# Substitutions in a nanobody against an ABM domain-containing protein

The target is an ABM domain-containing protein from Alphaproteobacteria.

Target sequence: MAIMMISDVAGQSVEGYERVLETVQPHYADAQGFLMHSAHATEGGWRIVEVWESREDAGRFFAQHVAPNLPKGIQPKARFESLHTLVRR

Starting nanobody (VHH), numbered sequentially along the chain: QVQLVESGGGLVQAGGSLRLSCAASGYITSILLEGWYRQAPGKERELVAGIIVRRGSTYYADSVKGRFTISRDNAKNTVYLQMNSLKPEDTAVYYCAALILNTYQWSYWGQGTQVTVSS

All structures and outcomes here are computed predictions of the interface, and none has been tested by experiment.

## I52D+R55N+Y59E+W106L

The starting nanobody is our reference, the design to beat. In its CDR2, I52 and R55 rest against target E56, and Y59 against target R60 and Q64. In CDR3, W106 covers target L70, Q75 and P76.

The mutant is a poorer predicted binder and cannot be placed reliably on the target. Acidic groups near target E56 or the loss of aromatic surface could be responsible, but the effects cannot be separated.

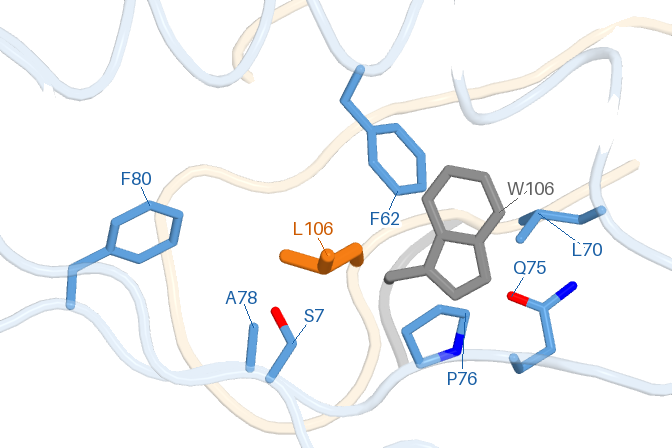
W106L near target L70, Q75 and P76, with the old side chain gray, the new one orange and target residues blue. Here and below, any dashes link polar atoms that lie close in one sampled model; the discussion ignores those that don't recur across predictions.

## L32F+R55Q+L101F+N102T

L32 in CDR1 touches target R55 and E56, and binder R55 also meets that glutamate. In CDR3, L101 contacts target F62 and F80, while N102 pairs its backbone with target A78.

Predicted affinity decreases. Both phenylalanines reach target G59 and Q55 hydrogen bonds to target E56, but CDR3 loses its backbone bonds to target A78 and R55. The larger rings may push the loop out of register.

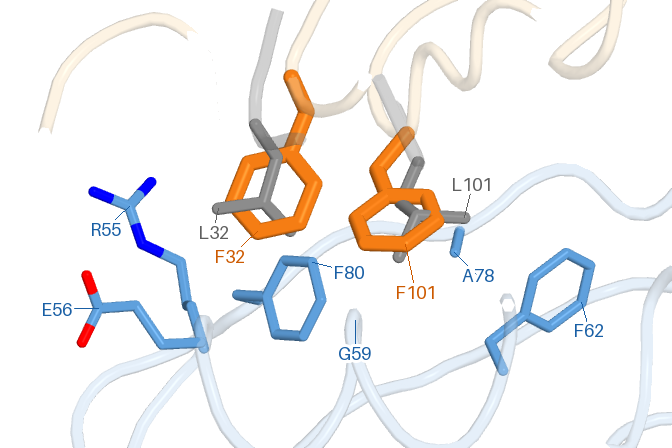
L101F and L32F among target R55, E56, G59, F62 and F80.

## S57G+L99A+N102D+S107R

Binder L99 lies against target F62 and A63, and N102 bonds to the backbone of target A78. Binder S57 and S107 only graze target R60 and Q75, respectively.

This mutant is expected to be a much weaker binder. No dependable binding geometry emerges. Trimming L99 could leave a hydrophobic gap against the target helix, although any of the substitutions may contribute.

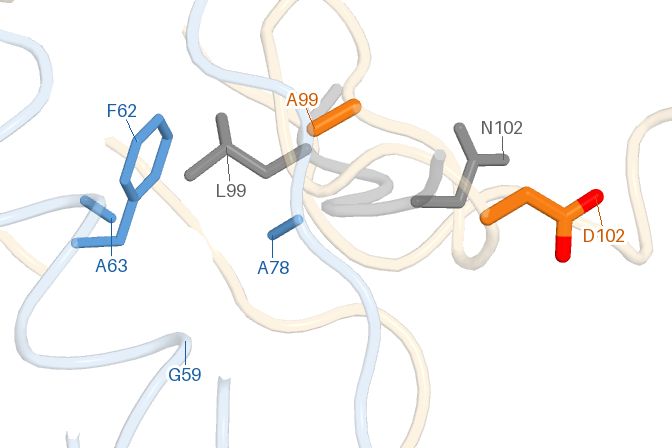
N102D and L99A with target G59, F62, A63 and A78.

## L32F+L101Y

Aromatic rings replace binder L32, which touches target R55 and E56, and L101, which touches target F62 and F80.

The result is a poorer predicted binder whose position on the target is uncertain. As with the earlier pair of phenylalanines, crowding is plausible, but neither site can be singled out.

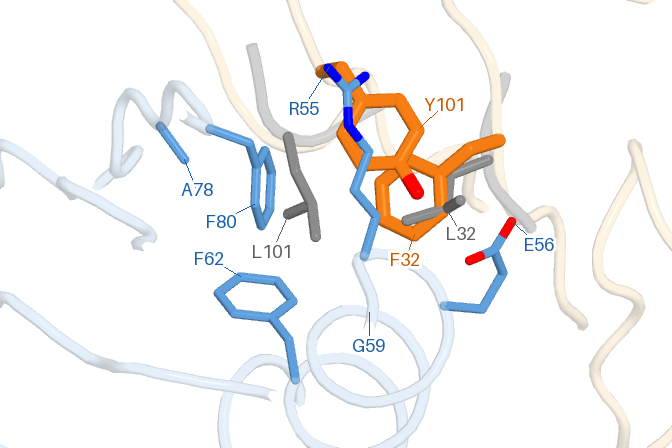
L101Y and L32F beside target R55, E56, F62 and F80.

## S30T+R54L+L101Q+W106M

Binder S30 has no steady contact, whereas R54 forms a salt bridge with target E56. L101 meets target F62 and F80, and W106 meets target L70, Q75 and P76.

Predicted affinity decreases. T30 and L54 stay clear of the target, Q101 hydrogen bonds to target R55, and M106 shifts to target F62 and A78 while bonding to the P76 backbone. Binder I100 and N102 lose their backbone bonds, suggesting that the rearrangement costs more than it returns.

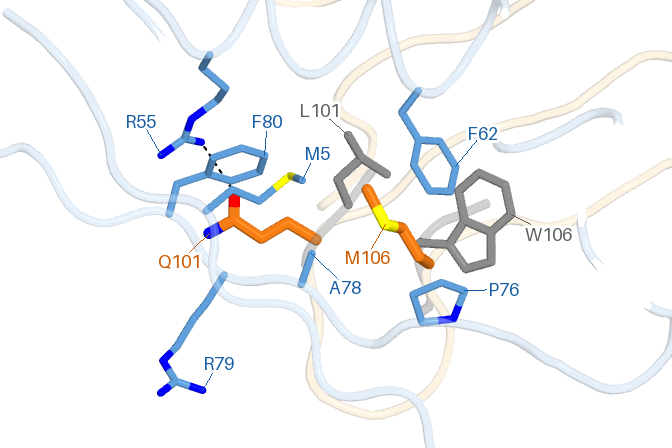
W106M and L101Q with target R55, F62, P76, A78 and F80.

## I52V+W106Y

Both substitutions shrink a binder side chain: I52 on target E56, and W106 on target L70, Q75 and P76.

The mutant is expected to be a weaker binder. V52 scarcely reaches target E56, the salt bridge from binder R54 disappears, and Y106 moves to target K77. Smaller residues probably fill these sites less well.

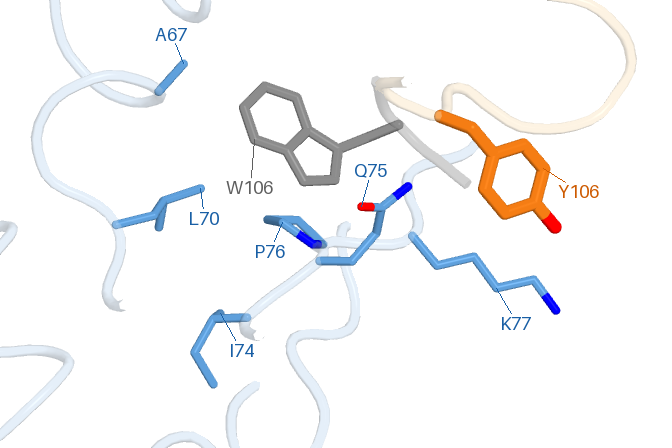
W106Y near target L70, Q75, P76 and K77.

## S107E

Binder S107, which lightly brushes target Q75, becomes a longer, negatively charged residue.

Predicted affinity decreases, and the modelled complex is too uncertain to assign contacts. A carboxylate may be costly to strip of water near nonpolar target F62 and L70.

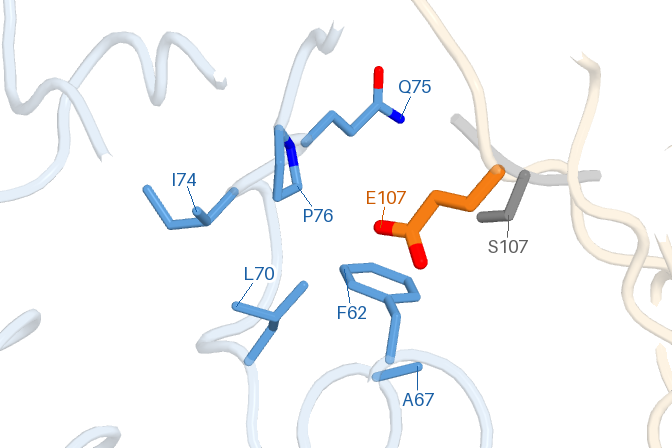
S107E among target F62, A67, L70 and Q75.

## Y59Q+Q105L

The reference is still the starting nanobody. Its Y59 lies against target R60 and Q64, and its Q105 makes only glancing contact with target Q75.

This mutant is a better predicted binder and becomes the reference. Q59 hydrogen bonds to target Q64. L105 pairs its backbone with target A78 and packs against A78 and F80, while binder Y104 settles on target K77 and A78. This grip on the strand appears to outweigh lost contacts, including the bond from binder I100 to target R55, though neither substitution can take sole credit.

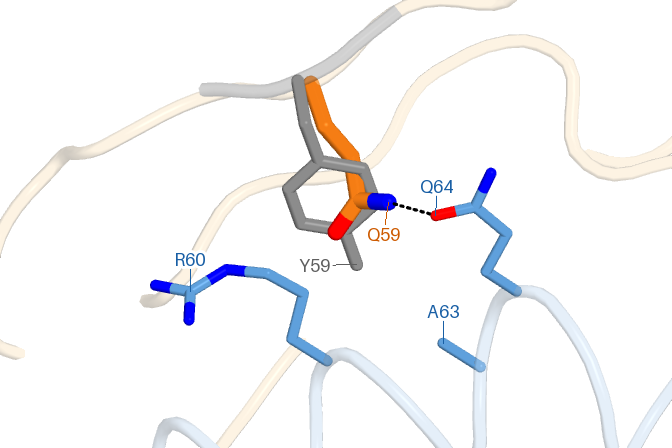
Y59Q beside target R60, A63 and Q64.

## I52K

In the new reference, a lysine replaces I52, which leans on target E56.

Predicted affinity decreases sharply, and no reliable placement is found. Lysine might seem a natural partner for glutamate, but target R60 and binder R54 and R55 are also nearby. The site may need compact nonpolar packing more than another positive charge.

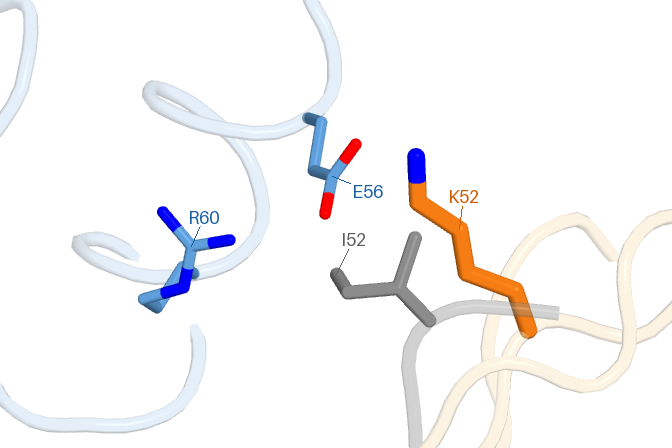
I52K with target E56 and R60.

## R54H

Histidine replaces binder R54, a salt-bridge partner of target E56.

Predicted affinity is essentially unchanged, and the reference keeps R54. H54 makes no lasting contact, while binder Q59 and L101 pick up target R60 and R55, respectively. Either the salt bridge contributes little or these contacts compensate.

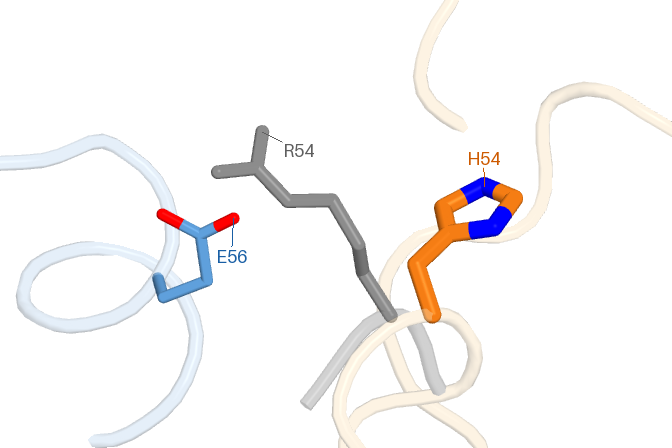
R54H next to target E56.

## I52V+S57G

These substitutions shorten binder I52, which contacts target E56, and S57, which skims target R60.

The mutant is a poorer predicted binder. V52 still meets target E56, G57 has no steady partner, and some contacts are gained elsewhere, so the contacts do not explain the result. Glycine may make CDR2 too flexible, or valine may pack less snugly.

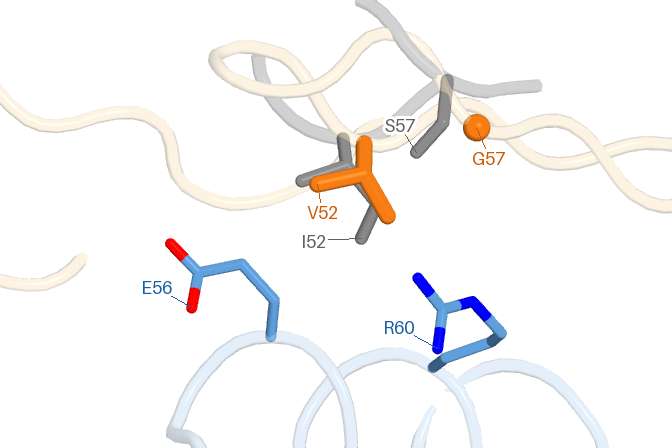
I52V and S57G near target E56 and R60.

## Y104L

Binder Y104 spreads along target K77, A78 and R79. Leucine is smaller and has no ring.

A weaker binder is expected. L104 hardly reaches target A78, L105 leaves target F80, and Q59 loses its bond to target Q64. A new salt bridge from binder R55 to target E56 apparently cannot compensate. The ring may help hold CDR3 along the strand.

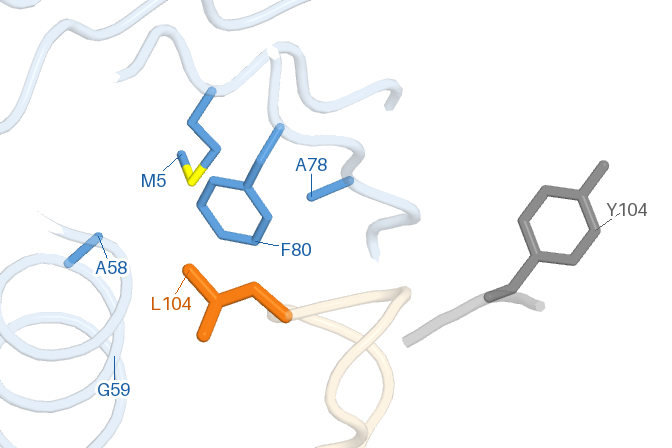
Y104L, with the old binder laid onto the new pose, near target M5, A78 and F80.

## I52H

A polar ring replaces the branched hydrocarbon of binder I52 against target E56.

The mutant is a far poorer predicted binder, with no trustworthy arrangement on the target. Together with I52K, this suggests that the shape and nonpolar character of isoleucine matter. The mutants containing I52D or I52V fit that reading too.

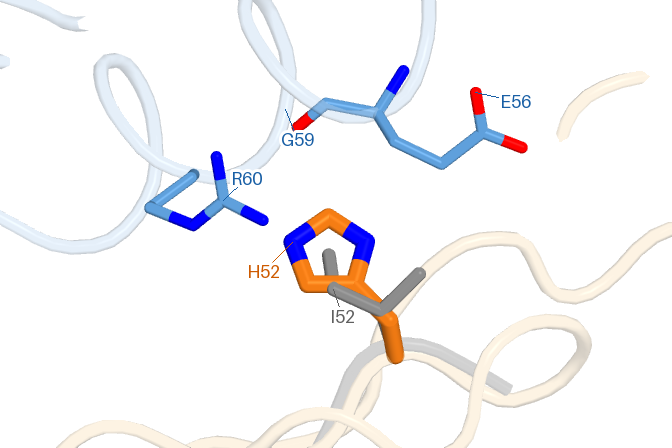
I52H beside target E56, G59 and R60.

## S107N

In the current reference, S107 has a backbone hydrogen bond with target Q75. Asparagine adds bulk without charge.

Predicted affinity increases, and this mutant becomes the reference. N107 keeps the bond and also reaches target F62. A neutral amide probably supplies extra packing without the cost of burying a charge, as glutamate may have done.

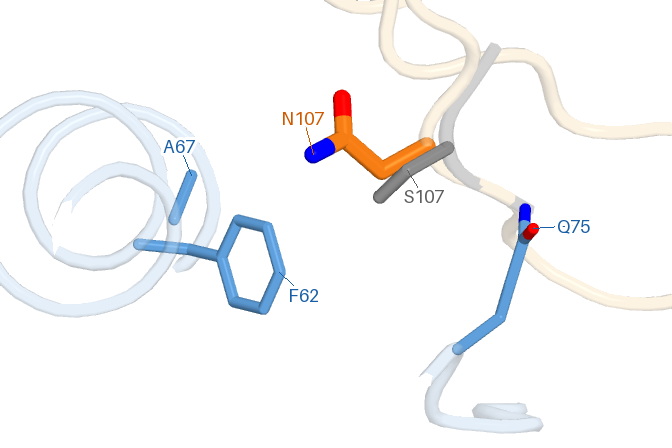
S107N with target F62, A67 and Q75.

## Y104F

This substitution removes only the hydroxyl from binder Y104, which contacts target K77, A78 and R79.

The mutant is expected to be a weaker binder. F104 stays on target K77 and A78 but no longer touches R79, so the hydroxyl seems to provide useful reach.

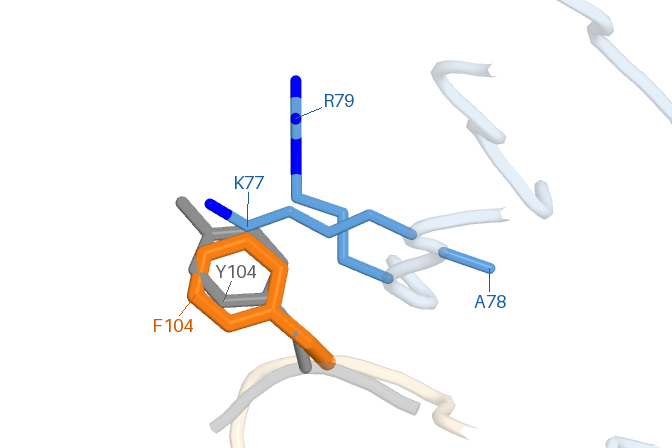
Y104F along target K77, A78 and R79.

## L99R

Arginine replaces binder L99, now nestled against target G59 and F62.

Predicted affinity decreases greatly, and the binding geometry is unresolved. A helix surface formed by glycine and phenylalanine likely suits leucine much better than a long, charged side chain.

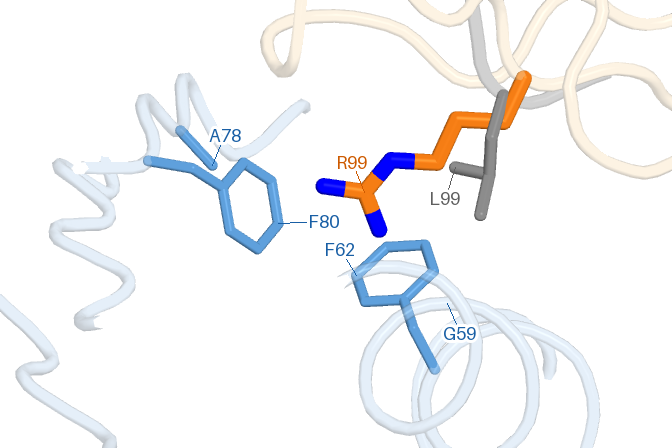
L99R among target G59, F62, A78 and F80.

## S57D+L101D+T103G+Y104F

In the reference, S57 and L101 sit at the edge of contact with target R60 and R55, respectively. Binder T103 has no steady partner, and Y104 lies along target K77, A78 and R79.

This mutant is a far better predicted binder and becomes the reference. D57 forms a salt bridge with target R60, and D101 with target R55. G103 stays free, F104 retains only target K77, and binder L32 gains target F80. Charge pairing is the likely benefit, perhaps helped by glycine letting CDR3 bend, but neither is tested separately. Y104F alone lowers predicted affinity, so it may simply be tolerated here.

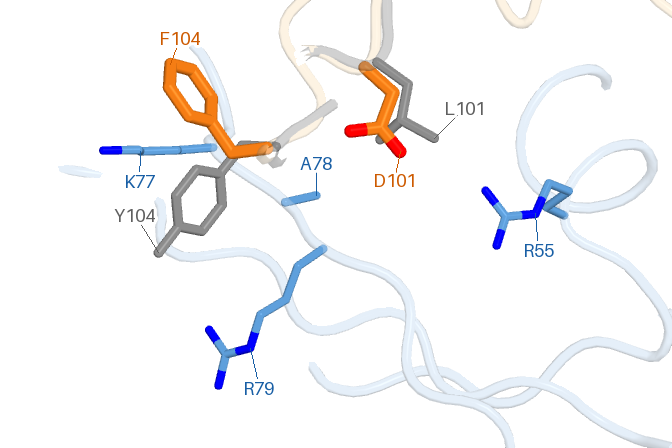
Y104F and L101D with target R55, K77, A78 and R79.

## L105M

Methionine replaces binder L105, which bonds to the backbone of target A78 and packs against A78 and F80.

Predicted affinity stays about the same, and the reference keeps leucine. M105 reproduces these contacts, suggesting that either hydrophobic side chain can serve.

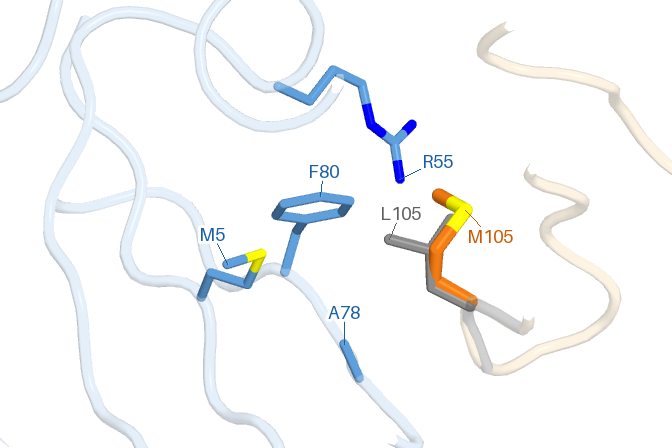
L105M near target M5, R55, A78 and F80.

## The final design

The best design carries S57D+Y59Q+L101D+T103G+Y104F+Q105L+S107N. It is expected to be a much stronger binder than the starting nanobody, and its interface is modelled with confidence.

Final sequence: QVQLVESGGGLVQAGGSLRLSCAASGYITSILLEGWYRQAPGKERELVAGIIVRRGDTQYADSVKGRFTISRDNAKNTVYLQMNSLKPEDTAVYYCAALIDNGFLWNYWGQGTQVTVSS

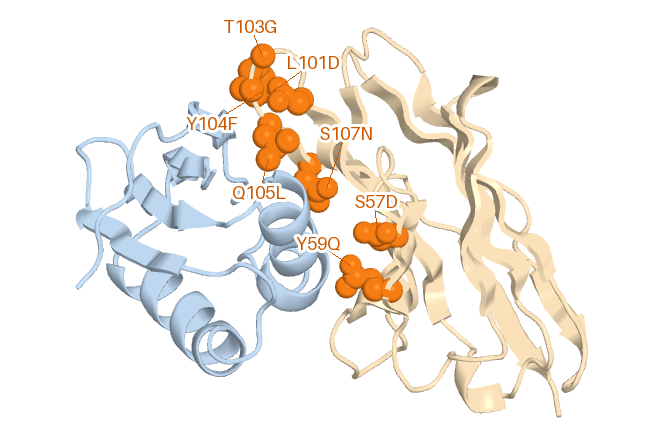
The whole final complex, with the target pale blue, the binder pale orange and side chains that differ from the start as orange spheres.

## What this target wants from a binder

The predictions favor nonpolar packing bordered by matched charges. In CDR3, that means leucine at 99 and neutral asparagine at 107 against target F62, and leucine or methionine at 105 on target A78 and F80, with backbone pairing to the strand. An aromatic ring at binder 104 meets target K77, and W106 covers target Q75 to K77.

Along the target helix, the favored design keeps I52 against target E56 and offers Q59 to target Q64. Its aspartates at 57 and 101 pair with target R60 and R55, a benefit seen only in combination. Binder L32, L33, Y37 and L47 complete the surface, although the last three are never varied. The salt bridge from binder R54 appears replaceable.

The predictions most strongly disfavor lysine or histidine at binder 52 and arginine at 99. They also argue against glutamate at 107 and leucine at 104. Smaller residues at 106 and paired rings at 32 and 101 look unfavorable too, on evidence from combined substitutions only.